Engineer: Which surface of the target, a DUF4145 domain-containing protein from Gammaproteobacteria, does this 68-residue minibinder cover?

Target: MDKDVPIFHLFQTLENINDFELTILKCHLLVEEALTELLANKSESPKYILEARLTFANKLQISRALADTSCEPWVWAAISMLNKTRNRLAHNLTSSEVEADVAKFVLFIQNNQLMWPADILDVRNRDFFWAVFVVFKEIRSVVGVE

Starting binder: MSPLERLVEELTERDLAANEARIRALARRIVAAAGSDDEDDIDAVAAELREMARQQGRDHYRHLLGVP

The predicted pose of the binder on its target:
Amino acid sequence: MDKDVPIFHLFQTLENINDFELTILKCHLLVEEALTELLANKSESPKYILEARLTFANKLQISRALADTSCEPWVWAAISMLNKTRNRLAHNLTSSEVEADVAKFVLFIQNNQLMWPADILDVRNRDFFWAVFVVFKEIRSVVGVE
Amino acid sequence: MSPLERLVEELTERDLAANEARIRALARRIVAAAGSDDEDDIDAVAAELREMARQQGRDHYRHLLGVP
Repeated sequence: MDKDVPIFHLFQTLENINDFELTILKCHLLVEEALTELLANKSESPKYILEARLTFANKLQISRALADTSCEPWVWAAISMLNKTRNRLAHNLTSSEVEADVAKFVLFIQNNQLMWPADILDVRNRDFFWAVFVVFKEIRSVVGVE
Repeated sequence: MSPLERLVEELTERDLAANEARIRALARRIVAAAGSDDEDDIDAVAAELREMARQQGRDHYRHLLGVP
């Protein structure tokens, strides 16, 4: 994802997708991109990260190996939960099972926050987008904004 | 202050107000873990947590809205 695009515009783009399963896949890709950027930042020759065709799980594990103490443990756990939700989606979960997985992910992150947004963003799936945004921002903070 | 910066402040303060009970409950648990139930201690810790939450909210909304 282009880091210069305001996150608000990203939410607007994702909101226009009426398929919640596709929204989950897109958010999963967003987090994977952030992990790839972390790996590239920590590597001498970033192009070989892309050529290795690492899975999401590989990127997560290697990112933690390189930057474990740069994020609190709940951040790494949240990324793992998102990956499990996405992988279970591929196994033909019912709509209610997908919603339950998403609710667990959102609640886990919410319980690790001092604040959760009031009902001021009138977007479909606000809590899921906010949870993904929080995780994305935590990963990006590891590499700084330079 | 720009319109976007004012929006960041407004959204942050609305969230902070909406989360006051959560912040105070956490402050009470922290103070209790230190062996106190003194309301002055709870007030002091809540104030520190409130300021941490304010900075977090500013940071989140600045990123969300694309404010430098």

Analyst: It covers the target loop from Q113 to A118 and neighboring helices bearing I7, W130, F133 and K137. The binder's first helix lies along the loop, and its second reaches both loop and helices. Every structure and binding effect discussed here is a computational prediction, not a measurement.

Engineer: The first candidate is L26K+A53V. Binder L26, in the first helix, grazes target L114, while A53, in the second, rests against target L114 and M115. What happens?

Analyst: It is expected to be a much weaker binder, with no reliable pose. Added charge or bulk may disturb this hydrophobic patch, but the effects are not separated.

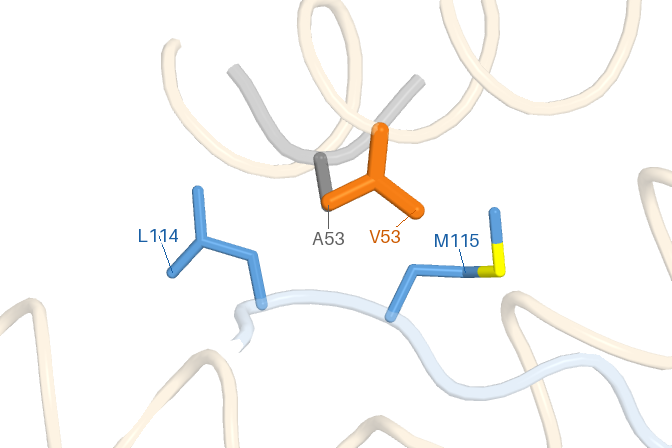
A53V beside target L114 and M115, with the old side chain gray, the new one orange and target residues blue. Throughout, dashed lines are the polar contacts of just the one model drawn; the description keeps to bonds found in a majority of the models.

Engineer: What about L11H+N19I, in the first helix? L11 has no lasting target contact, while N19 touches target M115 and hydrogen-bonds to the W116 backbone.

Analyst: Expect a much weaker binder than the start. No pose is dependable. Isoleucine's side chain cannot make asparagine's hydrogen bond, a plausible cause, though L11H may contribute.

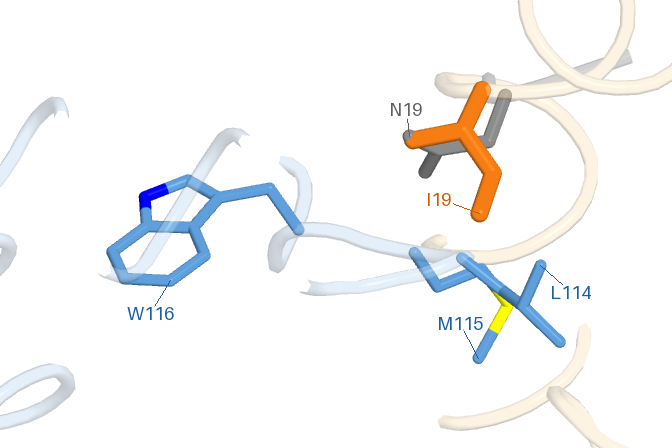
N19I, laid onto the earlier pose, with target L114, M115 and W116.

Engineer: And Q56E? This second-helix glutamine brushes target Q113, L114 and M115.

Analyst: That candidate is expected to be a far weaker binder, and its placement is uncertain. Glutamate has a similar shape but is charged and donates no side-chain hydrogen bonds, which probably suits the loop's backbone carbonyls poorly.

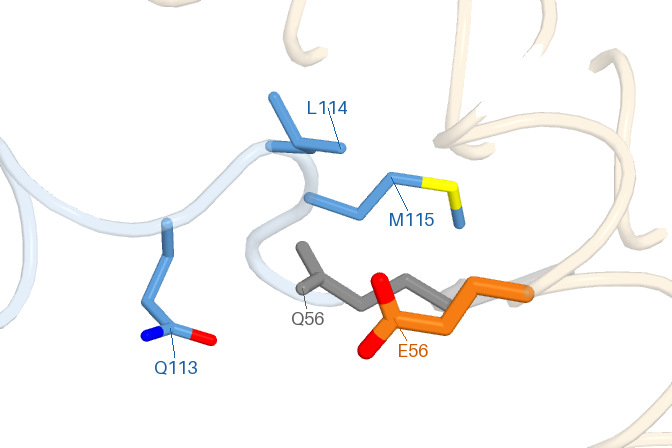
Q56E beside target Q113, L114 and M115.

Engineer: R22T replaces a first-helix arginine that hydrogen-bonds to the target backbone at Q110 and Q113. How does it fare?

Analyst: A much weaker binder is expected, so the start remains the running best. No convincing pose emerges. Threonine is probably too short to reach those carbonyls.

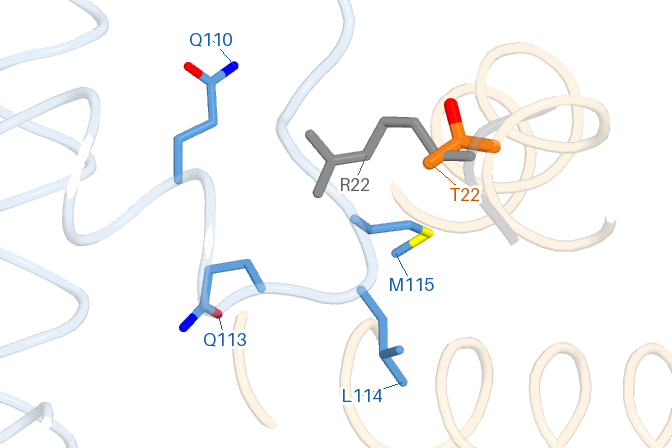
R22T, laid onto the earlier pose, with target Q110, Q113, L114 and M115.

Engineer: Consider D15E+H60N. Binder D15, in the first helix, touches target M115 and P117 and hydrogen-bonds to the A118 backbone. Binder H60, in the second, lies against target W130, F133 and K137.

Analyst: This is expected to be a stronger binder and becomes the running best. N60 keeps both aromatic contacts and hydrogen-bonds to target K137. E15 touches target M115 through P117 but loses its backbone bond. Binder Y61 gains target L121, and binder L64 trades target F11 for F8. The new hydrogen bond may explain the gain, though this pair alone cannot show that.

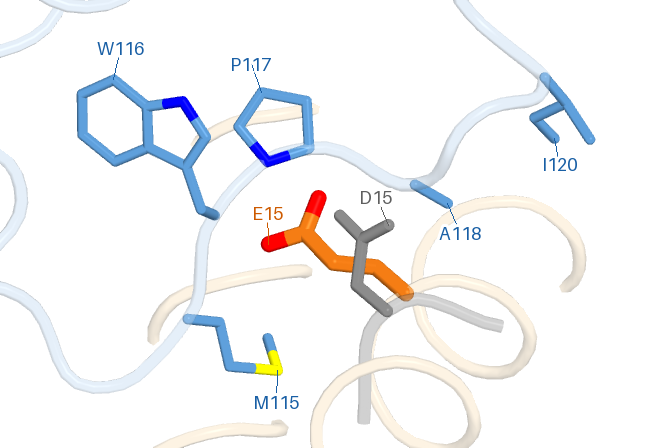
D15E beside target M115, W116, P117 and A118.

Engineer: On that design, what does A53P do to the alanine nestled against target L114 and M115?

Analyst: It is expected to give a much weaker binder, without a trustworthy pose. Proline lacks the backbone NH a helix uses, so it probably distorts the second helix where it meets the loop.

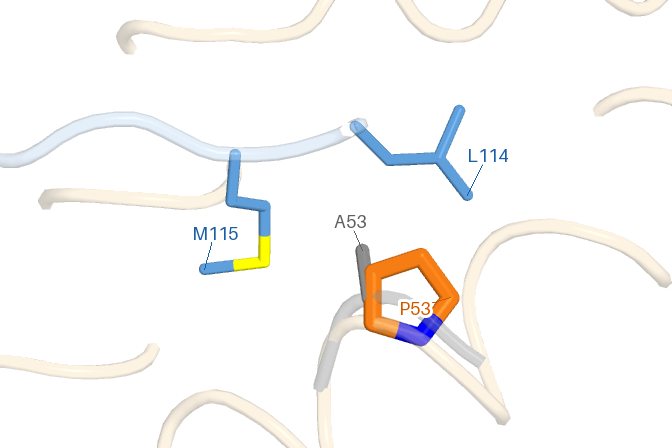
A53P beside target L114 and M115.

Engineer: How about R50L, at a second-helix position with no persistent target contact?

Analyst: The expectation is a weaker binder. Leucine makes no lasting contact either, but binder R22 loses its backbone bonds to target Q110 and Q113. The effect seems indirect, perhaps through how the binder's helices sit together.

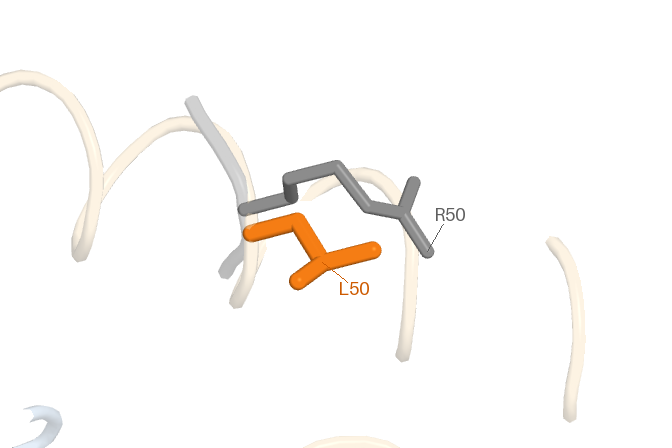
R50L, with no target residue close enough to draw.

Engineer: E15D restores aspartate where glutamate touches target M115, W116 and P117. What follows?

Analyst: It is expected to be a stronger binder and is carried forward. D15 regains the bond to the target's A118 backbone, probably because the shorter side chain positions its carboxylate better, while binder Y61 leaves target L121. The running best now differs from the start only by H60N, which isolates that replacement as a predicted gain.

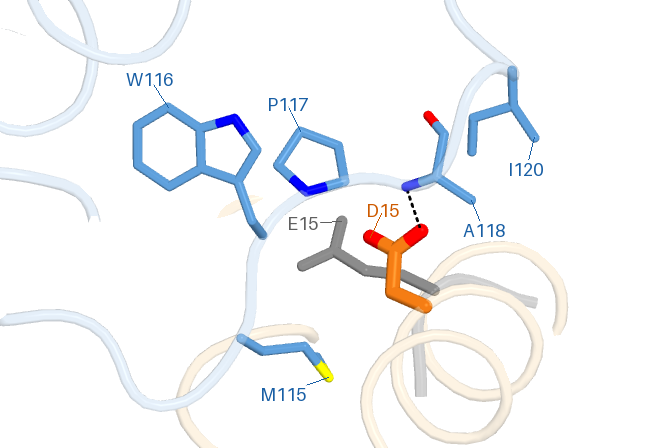
E15D beside target M115, W116, P117 and A118.

Engineer: What of H63D? The second-helix histidine leans on target F133 and K137.

Analyst: Expect about as strong a binder as the running best, which stays. D63 keeps both contacts and forms a salt bridge with K137, but sits near target E146. Attraction and repulsion may cancel.

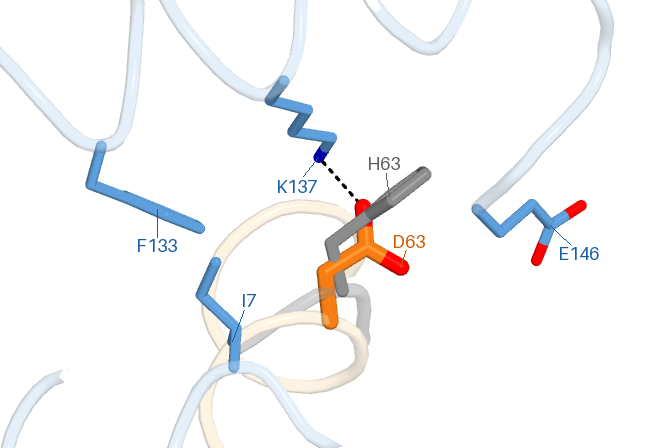
H63D beside target F133, K137 and E146.

Engineer: R14D reverses the charge of a first-helix residue touching target I120. Does that matter?

Analyst: Predicted binding is essentially unchanged, and R14 stays. Aspartate still touches I120, and binder L64 picks up target F11. The I120 contact apparently depends little on charge.

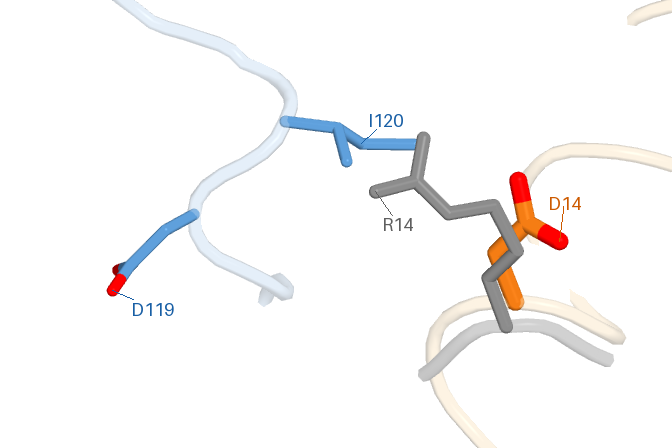
R14D beside target D119 and I120.

Engineer: Take Q56L+L65A, in the second helix. Q56 now hydrogen-bonds to the backbone of target L114, and L65 skims target P6.

Analyst: This is expected to be a far weaker binder. Neither new residue holds a target contact. Binder M52 loses target L114, binder L64 loses target F133, and the salt bridge from binder D59 to target K137 disappears. Losing glutamine's bond may loosen the helix, though L65A could share the blame.

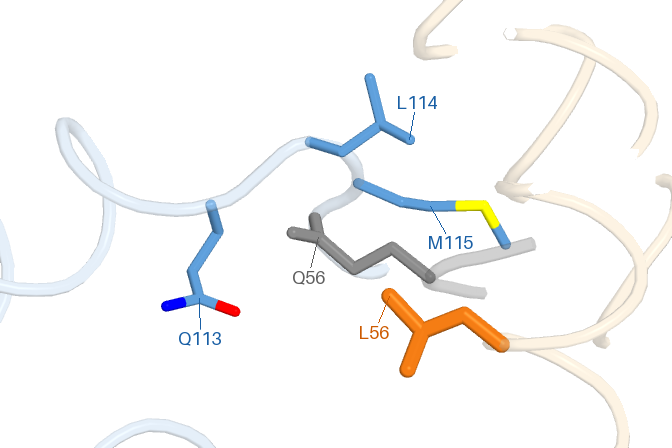
Q56L beside target Q113, L114 and M115.

Engineer: And Y61F, which takes the hydroxyl off a second-helix ring resting on target W130?

Analyst: A much weaker binder is expected. Phenylalanine still meets W130 and adds target I120, so the contacts do not explain the loss. The hydroxyl seems to matter in some other way.

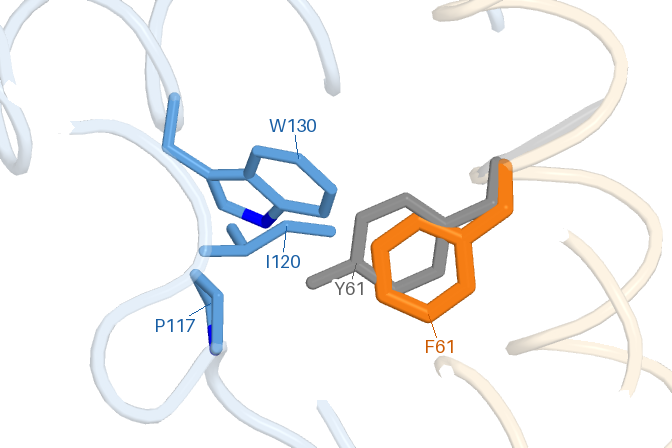
Y61F beside target P117, I120 and W130.

Engineer: A53V+Q56V changes the alanine against target L114 and M115 and the glutamine bonded to the L114 backbone. What is the outcome?

Analyst: The pair is expected to make a weaker binder. V53 keeps both contacts, but V56 has no steady partner, and binder L16 loses target M115. Valine can apparently fit at 53 here, so the missing glutamine bond is the likelier cause, though it is not isolated.

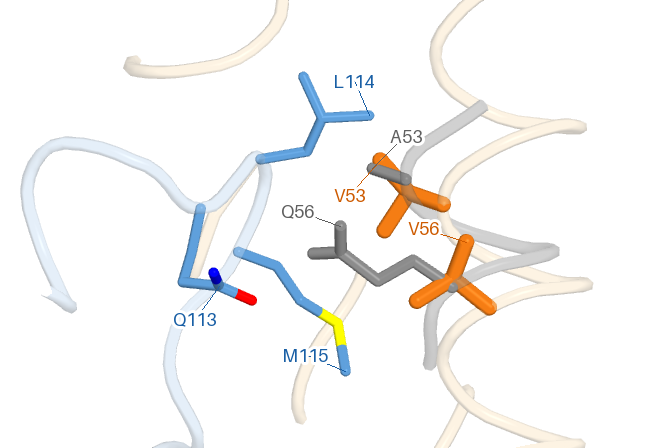
A53V+Q56V beside target Q113, L114 and M115.

Engineer: What about M52K+H63K, in the second helix? M52 contacts target L114, and H63 contacts target F133 and K137.

Analyst: Expected to be a stronger binder, this becomes the running best. K52 only grazes L114, while K63 touches target K137 and E146 and hydrogen-bonds to S141. Binder R14 gains a salt bridge with target D119. Lysine may suit the acidic E146 nearby, but neither replacement can take sole credit.

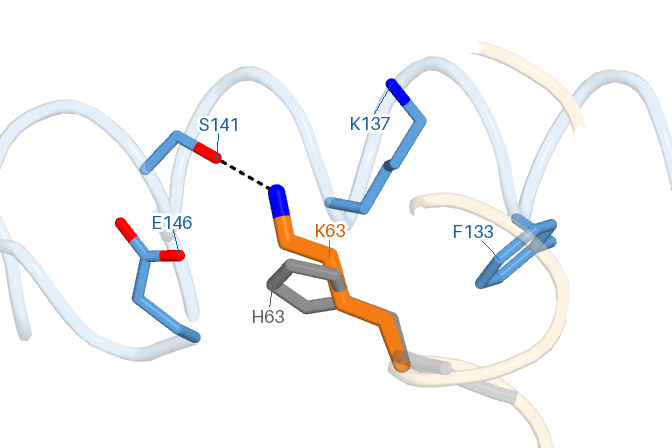
H63K beside target F133, K137, S141 and E146.

Engineer: From there comes I23V+G57E. First-helix I23 lightly touches target L114, and second-helix G57 just reaches target M115.

Analyst: That candidate is expected to be a much weaker binder. E57 presses on M115, and despite some added contacts elsewhere, binder Q56 loses its backbone bonds to target L114 and M115, and binder R14 loses its salt bridge. A side chain at 57 may displace the loop, although I23V could contribute.

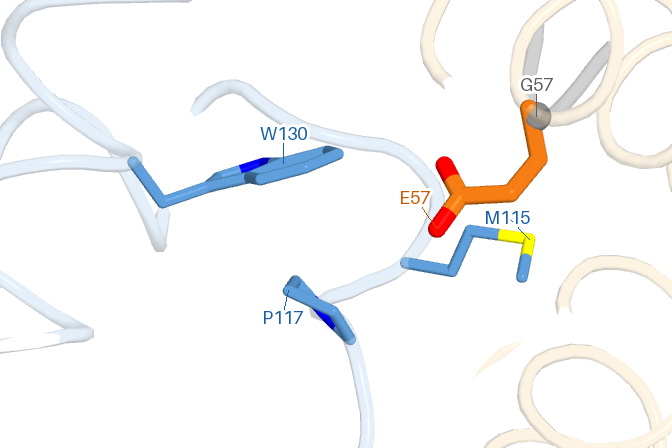
G57E beside target M115, P117 and W130.

Engineer: How does A17P fare? This first-helix alanine has no regular contact with the target.

Analyst: It is expected to be a stronger binder and is kept. Proline also stays off the target, but binder A18 takes over from R14 against target A118, and binder Q56 settles against target Q113. Proline may adjust the helix's shape favorably, though no direct contact explains the gain.

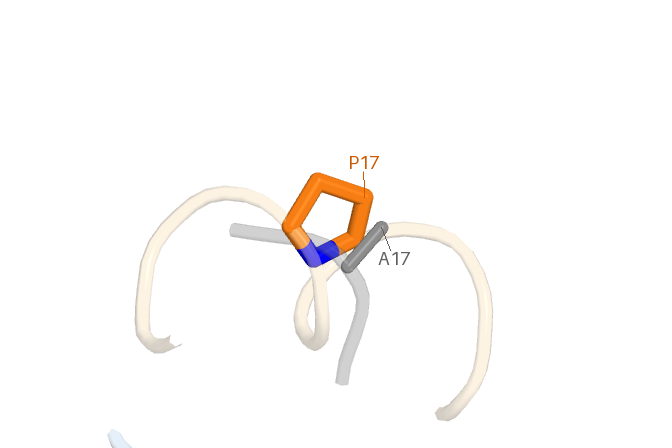
A17P, with no target residue close enough to draw.

Engineer: And G57A+Y61L, where the glycine brushes target M115 and the tyrosine rests on target W130?

Analyst: Expect a far weaker binder. A57 meets M115, while L61 leaves W130 for target I120. First-helix contacts shift too: binder D15 loses target M115 and bonds to the D119 backbone. Crowding at 57, loss of the tyrosine or both may be responsible.

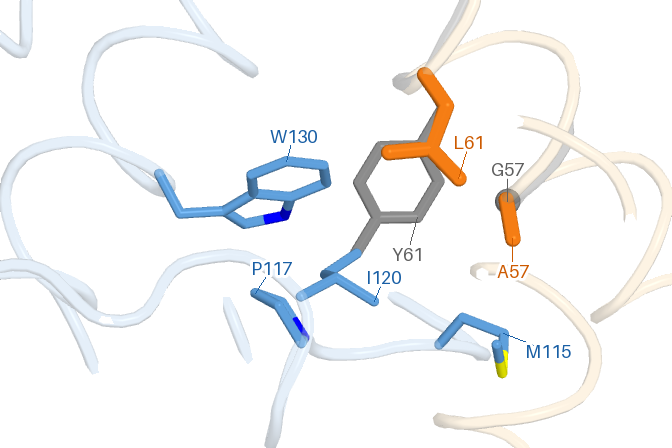
G57A+Y61L beside target M115, P117, I120 and W130.

Engineer: Which design is best overall?

Analyst: The one carrying A17P+M52K+H60N+H63K, which is expected to be a much stronger binder than the start and has a confidently predicted interface.

Final binder: MSPLERLVEELTERDLPANEARIRALARRIVAAAGSDDEDDIDAVAAELREKARQQGRDNYRKLLGVP

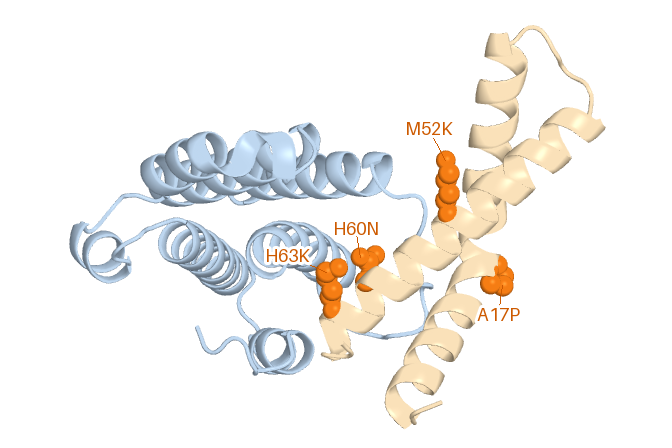
The final complex, with the target pale blue, the binder pale orange and side chains that differ from the start as orange spheres.

Engineer: So what does this target want from a binder?

Analyst: The predictions favor polar side chains that hydrogen-bond to the backbone in and beside its loop: a short aspartate at 15 for target A118, asparagine at 19 for W116, a long arginine at 22 for Q110, Q113 and L114, and glutamine at 56 for L114 and M115. Binder L16 and A53 supply hydrophobic contact with target M115.

On the target's helices, they favor tyrosine at 61 against W130, asparagine at 60 and aspartate at 59 engaging K137, and leucines at 64 and 65 against target F8. Lysines at 52 and 63 are favored as a pair, although K63 retains only its contact with target K137 in the final model.

They argue against lengthening D15, shortening R22, making Q56 acidic, removing Y61's hydroxyl or putting leucine at 50. Hydrophobic residues at 19 or 56 and anything larger than glycine at 57 also look unfavorable, though only from paired replacements. Proline depends on its place: it is favored at 17, off the interface, and disfavored at 53, against the loop.